Scientist: The target is the ribosomal processing cysteine protease Prp from Clostridia: MIRVVFWQGTGGTFTGFTVTGHAGYRPKGEDIVCAAVSALAQTAVLSLKEHLEEEPVVSIQDGVLDCRLPAGLSPAGQEKARVILKTIEVGLKAIASDYRQYVAVEYKSI

The starting minibinder is: DLFFFFSSDGSSETEERIEREVASILHRQIFLPLLLRDEDDGDDDEEIRKVGRAAVRYALKYAEYVLSQ

Structure prediction before any mutation:
Amino acid sequence: MIRVVFWQGTGGTFTGFTVTGHAGYRPKGEDIVCAAVSALAQTAVLSLKEHLEEEPVVSIQDGVLDCRLPAGLSPAGQEKARVILKTIEVGLKAIASDYRQYVAVEYKSI
Amino acid sequence: DLFFFFSSDGSSETEERIEREVASILHRQIFLPLLLRDEDDGDDDEEIRKVGRAAVRYALKYAEYVLSQ
């Protein structure tokens, strides 16, 4: 199962996300569920890098992706980050709804 | 591991390129128009939901196409 955790700060604002595990829907190299989750997560990272005045803090190791927003974002940067992360949350929840045994979306406070 | 999901151990340049292409397309086609919009109306989650669902459909269709080659 893939676990997606959205990290929330004050007021429920997303401050980052963590993706762990494997779907187990199909064999490695043929698993469209894992591929779709990976594509959305990578798009979020790319979009944050392209649009924020500071780069996100990204860690990738052994089937774990952790991405955290940088400190000190302007109000405009914070709004762009909010839009990007909410858009990815919508997409990941749609996958989780269609593939309930393979993907879970969770929320945790920092 | 997540970033190399299409590739076997030792990574394939083809699979890595495909993942980068999908992310670039999603960023340019889906996220840029959303991020460039200026609306005076309060935050409307309907636009975000439309874009998020479109991104999923695109990612799934692209992955299926690649895996069928």

Colleague: All structures and effects on binding here are computed predictions, not measurements.

Scientist: What do G52->H and R53->Y do in the binder's second helix?

Colleague: They are predicted to impair binding, and the variant cannot be placed reliably. Both original residues graze target V90, and G52 also lies near T87 and G91. A ring may not fit where glycine sits, though either substitution could be responsible.

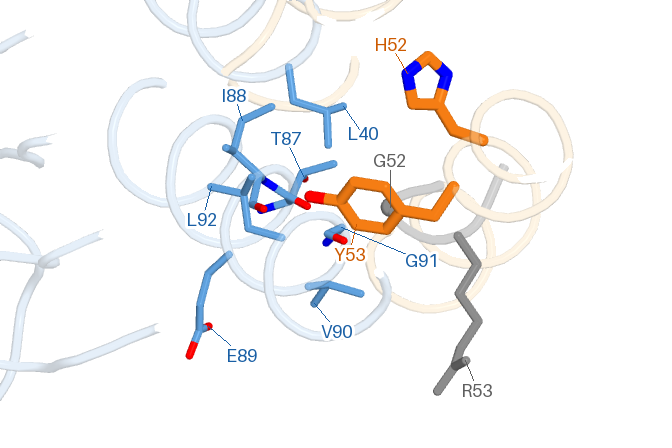
G52->H and R53->Y overlaid on the parent pose near target T87, V90 and G91, with old side chains gray, new ones orange and target residues blue. In every panel, a dashed line is a polar contact in that particular model; the description keeps to bonds found in a majority of the models.

Scientist: And L60->I, further along that helix?

Colleague: This variant is expected to be a weaker binder. L60 rests against target A36, while the isoleucine version has no dependable placement. Branching nearer the backbone may fit less well in this setting.

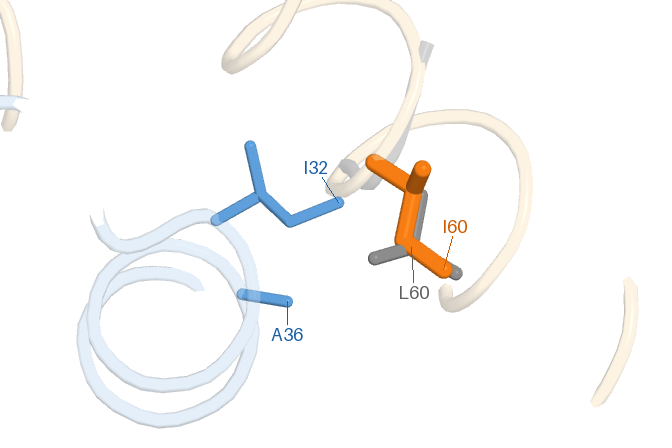
L60->I beside target I32 and A36.

Scientist: How about F6->V in the opening loop with L35->Q in the first helix?

Colleague: The pair is predicted to impair binding, leaving the pose uncertain. F6 has no consistent partner, but L35 nestles among target H51, K80, V83 and I84. Polar glutamine may suit that largely greasy patch poorly, although it isn't tested alone.

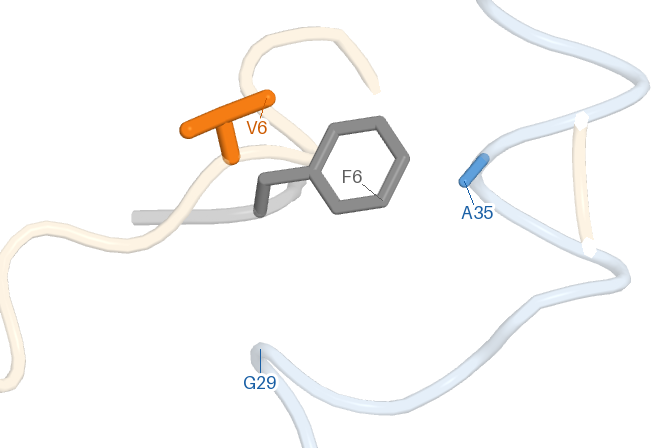
F6->V with target G29 and A35.

Scientist: What about D9->Y in the opening loop?

Colleague: Expect a weaker binder, with no trustworthy pose. D9 forms a salt bridge with target K28, which uncharged tyrosine cannot preserve, and that may explain the loss.

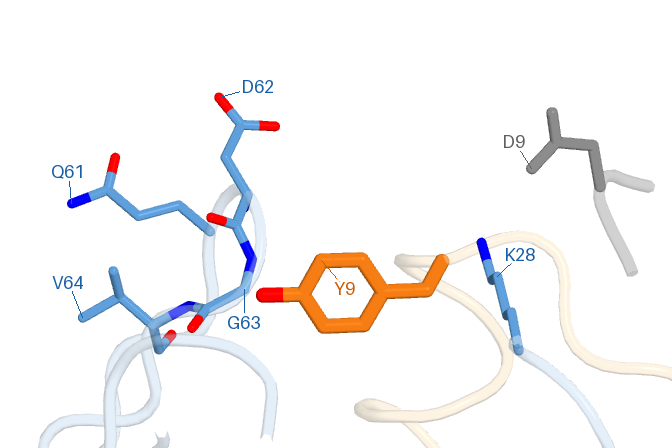
D9->Y overlaid on the parent pose near target K28 and D62.

Scientist: And A59->V in the second helix?

Colleague: It is predicted to impair binding. A59 lies against target A36, and with valine the binder finds no convincing position. There may be little room beyond a methyl group.

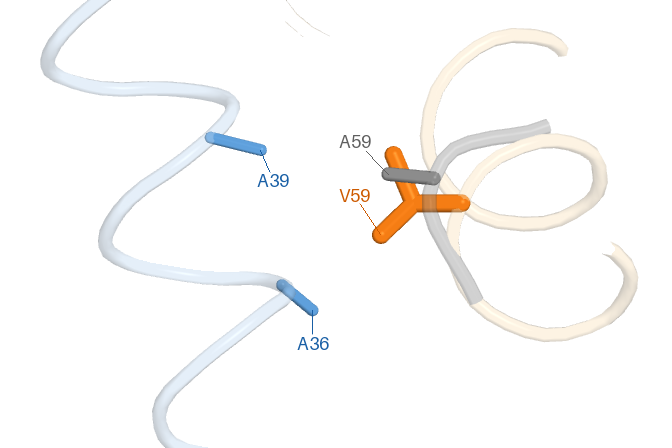
A59->V beside target A36 and A39.

Scientist: What if that helix takes A55->F and A63->N?

Colleague: A weaker binder is expected, its placement unresolved. A55 brushes target L40, and A63 meets target I32. Either a bulky ring in the first spot or a polar amide in the second could disturb the fit.

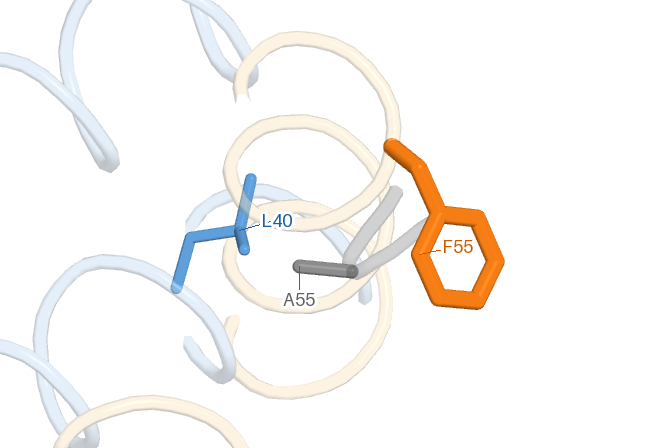
A55->F overlaid on the parent pose near target L40.

Scientist: And F31->I with A59->Y, one in each helix?

Colleague: Together they are predicted to impair binding, again without a reliable pose. F31 covers target T43, T87 and I88. Isoleucine may fill that space less fully, while tyrosine may crowd target A36.

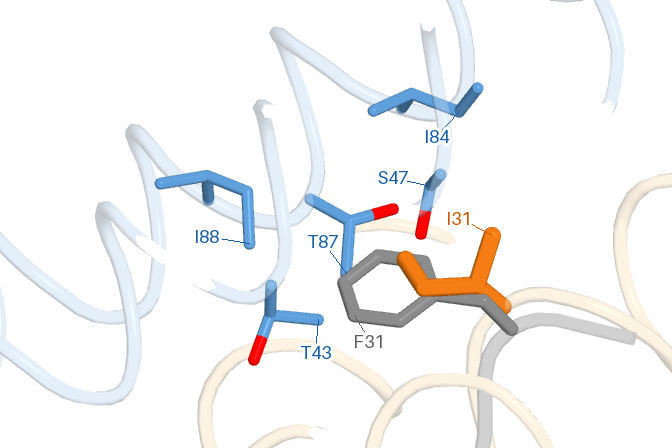
F31->I among target T43, S47, I84, T87 and I88.

Scientist: How do H27->A and L35->K fare in the first helix?

Colleague: The variant is expected to be a weaker binder, and its position is unclear. H27 touches target L46, S47 and E50 and hydrogen-bonds to H51. Alanine cannot make that bond, and lysine brings a positive charge near target K80. Either could matter.

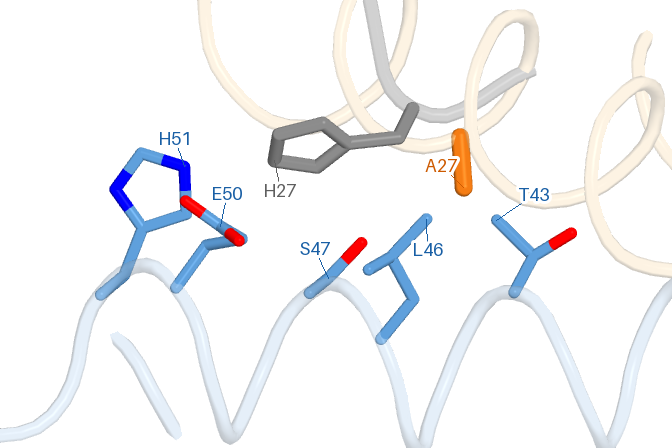
H27->A overlaid on the parent pose near target L46, S47, E50 and H51.

Scientist: What does V56->A do in the second helix?

Colleague: It is predicted to improve binding. Alanine keeps valine's contacts with target G91 and I95. Elsewhere, binder F5 gains target V19 and S38 and binder F6 gains H22, while binder H27 stops resting on H51. The smaller side chain may let the helix settle more comfortably. This becomes the parent sequence.

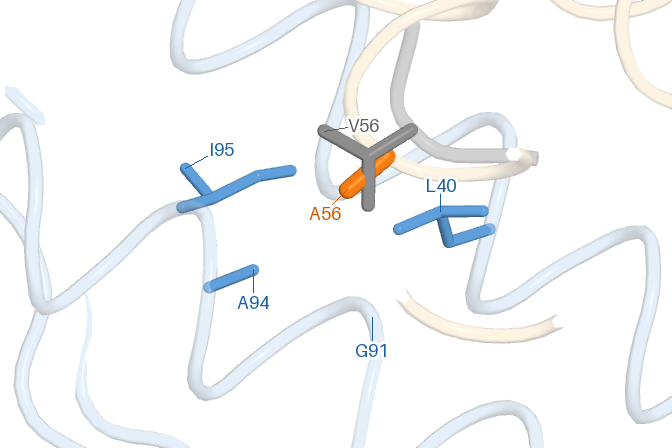
V56->A near target L40, G91, A94 and I95.

Scientist: And E15->L in the first helix?

Colleague: Predicted binding is essentially unchanged, so the parent sequence stays. E15 hydrogen-bonds to the target backbone at G29 and D31. Leucine gives up those bonds but touches G29 and A35, perhaps an even trade.

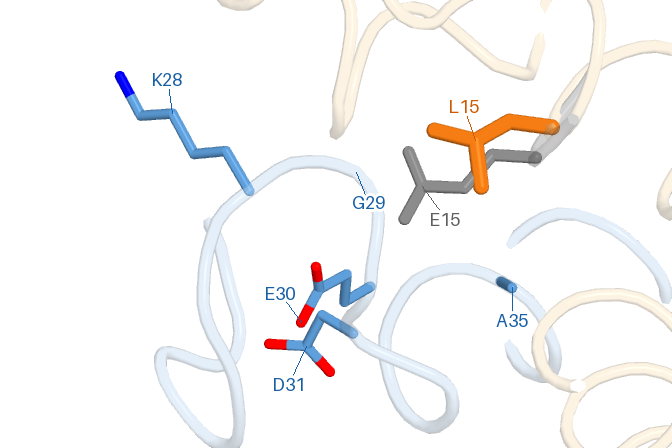
E15->L beside target G29, D31 and A35.

Scientist: What about R49->S and E64->K in the second helix?

Colleague: This is expected to be a much weaker binder, with no credible pose. R49 only skims target V90, and E64 leans on target I32. Both substitutions alter charge, but these contacts don't explain so large a drop.

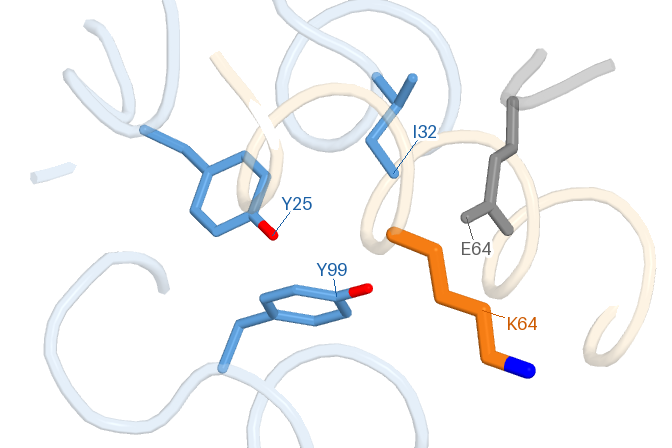
E64->K overlaid on the parent pose near target Y25, I32 and Y99.

Scientist: And S11->M in the opening loop with E19->A in the first helix?

Colleague: They are predicted to improve binding greatly. S11 has no steady partner, whereas methionine reaches target C34 and S38. Alanine trades E19's hydrogen bonds to target S38 and Q42 for close contact with S38 and A39. Nonpolar side chains may suit this stretch, though the credit can't be divided. Both join the parent sequence.

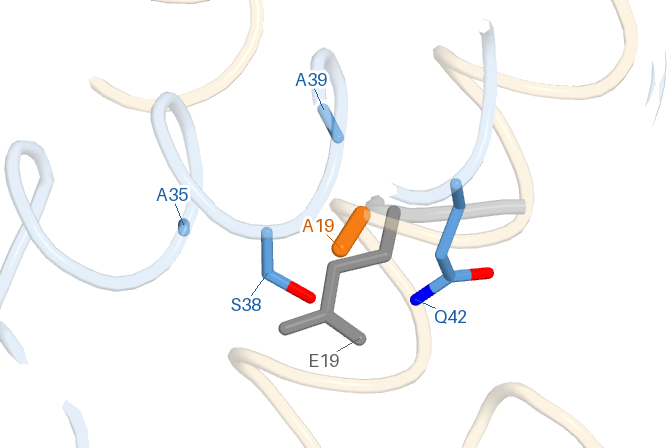
E19->A near target A35, S38, A39 and Q42.

Scientist: What happens with D44->E, between the helices, plus L60->I?

Colleague: Binding is expected to stay about the same, and neither is kept. E44, like D44, forms a salt bridge with target R82 near the like-charged E79. I60 retains target A36 and Y99 but loses I32, so its cost seems to depend on context.

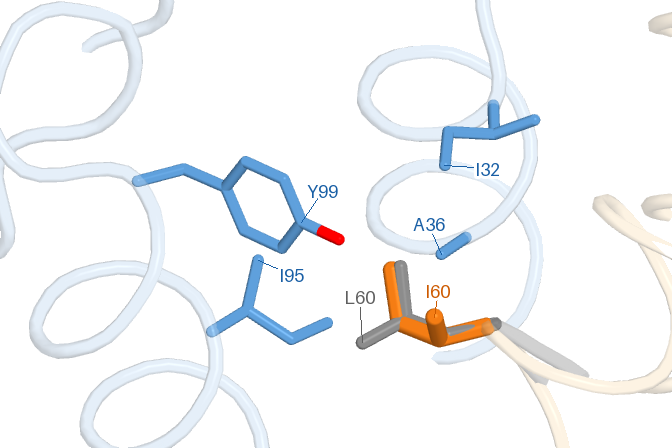
L60->I among target I32, A36, I95 and Y99.

Scientist: And H27->A with D38->E in the connecting loop?

Colleague: That gives what is expected to be a stronger binder, and both enter the parent sequence. Alanine keeps target L46 but sheds T43, S47 and a hydrogen bond to E50. Residue 38 has no steady partner either way. However, binder D40 takes over the salt bridge to target R82, and binder D43 meets K86. That rearrangement may help, and the histidine appears dispensable here.

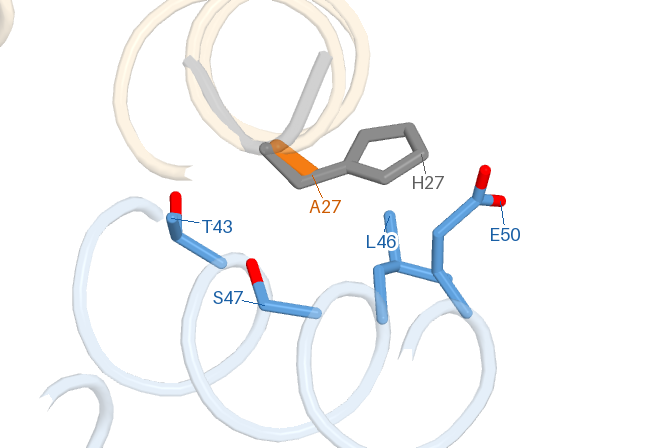
H27->A near target T43, L46, S47 and E50.

Scientist: How about S8->E in the opening loop with F31->K?

Colleague: They are predicted to impair binding severely. E8 gains a backbone hydrogen bond to target K28, but K31 holds none of phenylalanine's contacts with target S47, I84, T87 and I88. Binder L35 also loses H51 and K80. Putting a charge in that hydrophobic site is the likelier cause.

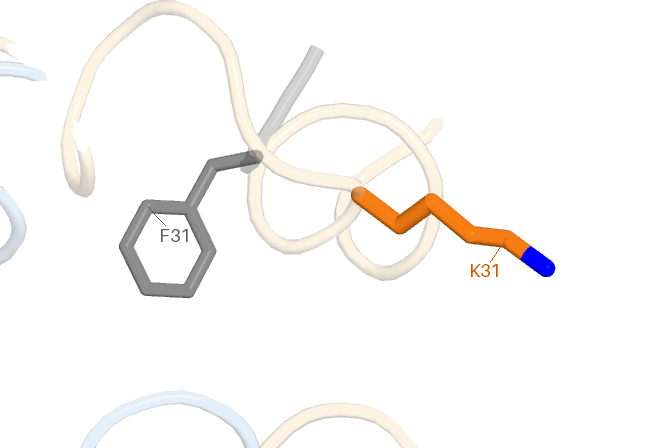
F31->K with the old binder overlaid on the new pose and no target residue near enough to draw.

Scientist: What does A59->R do?

Colleague: A far weaker binder is expected. Arginine extends beyond target A36 to A39 and L40, yet binder E15 loses its hydrogen bonds to the target backbone at G29, E30 and D31. A long, charged side chain on this nonpolar surface probably shifts the binder, consistent with valine and tyrosine also being too large.

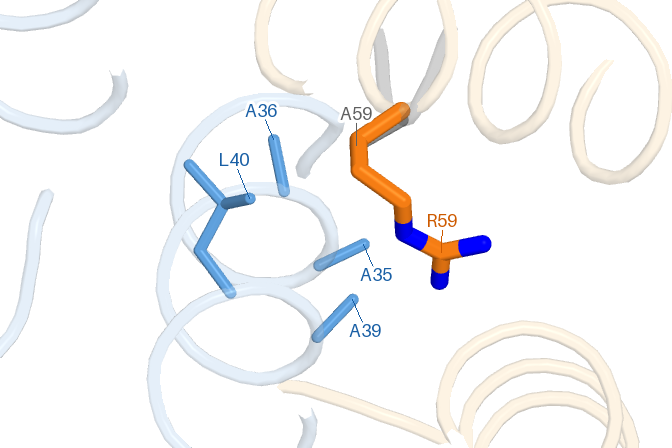
A59->R beside target A35, A36, A39 and L40.

Scientist: And R37->I in the connecting loop with L60->I?

Colleague: This pairing is predicted to impair binding. Neither version of residue 37 engages the target steadily. I60 exchanges target I32 for I95, and the salt bridge to target R82 passes from binder D40 to D45. These shifts don't single out a cause.

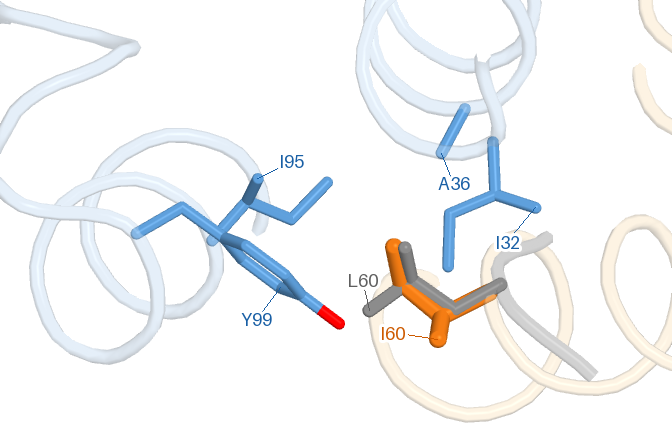
L60->I near target I32, A36, I95 and Y99.

Scientist: What about F31->H and L34->V in the first helix?

Colleague: The variant is expected to be a much weaker binder. Histidine hydrogen-bonds to target H51 but abandons phenylalanine's site, while V34 still touches target V83. The polar bond probably cannot replace the buried phenyl ring, though the shorter valine may contribute.

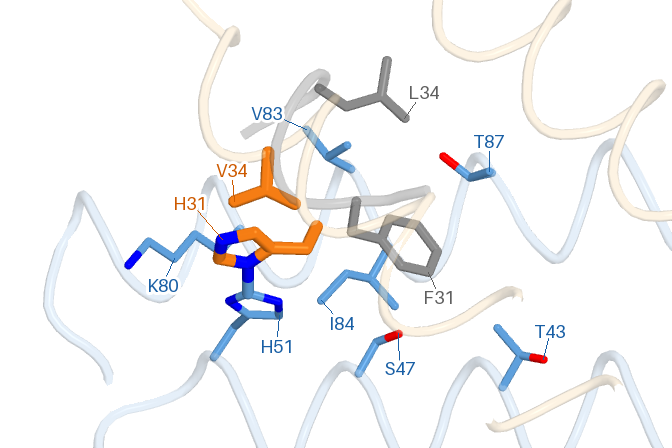
F31->H and L34->V near target H51, V83, I84 and T87.

Scientist: And F3->L in the opening loop with D44->E?

Colleague: Binding is predicted to be impaired. F3 lies across target Q42, V45 and I60, whereas leucine only grazes I60. E44 picks up the salt bridge to target R82 as binder D40 loses it. Since D44->E appeared in a neutral variant earlier, the missing ring is the likelier explanation.

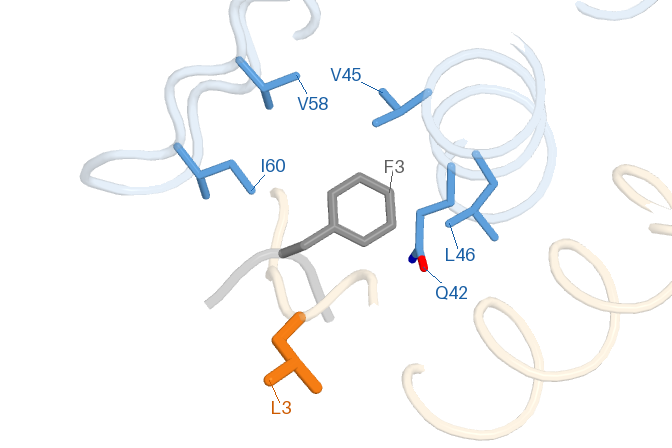
F3->L near target Q42, V45 and I60.

Scientist: Which design comes out best?

Colleague: The one carrying V56->A, S11->M, E19->A, H27->A and D38->E. It has a confidently modelled interface and is expected to be a much stronger binder than the starting design.

Its sequence is: DLFFFFSSDGMSETEERIAREVASILARQIFLPLLLREEDDGDDDEEIRKVGRAAARYALKYAEYVLSQ

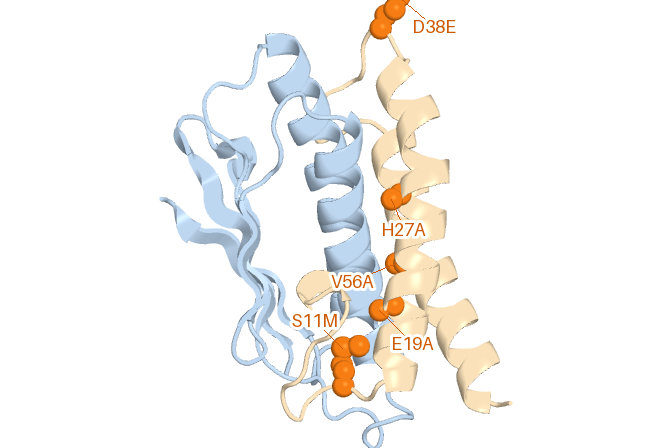
The final complex, with the target pale blue, the binder pale orange and side chains that differ from the start as orange spheres.

Scientist: So what does this target want from a binder?

Colleague: The predictions favor large hydrophobic side chains at a few sites: binder F31 against target I84, T87 and I88, L35 against H51, K80 and V83, and F3 against Q42, V45 and I60. Leucine at binder 60, by target I32, A36 and Y99, is a safer choice than isoleucine.

Where the helices approach closely, they favor alanine: binder 56 against target G91 and I95, and 59 against A36. Alanine also works at 19 and 27, and methionine at 11, although each arrives with another substitution. Around the edge, the favored design has acidic residues facing target R26 and R82, and E15 bonding to the backbone of the G29 loop, though leucine serves about equally in an earlier parent sequence.

They argue against enlarging binder 59, putting polar or charged residues at 31 or 35, and giving up the rings at 3 and 31. Extra contacts alone do not guarantee better predicted binding.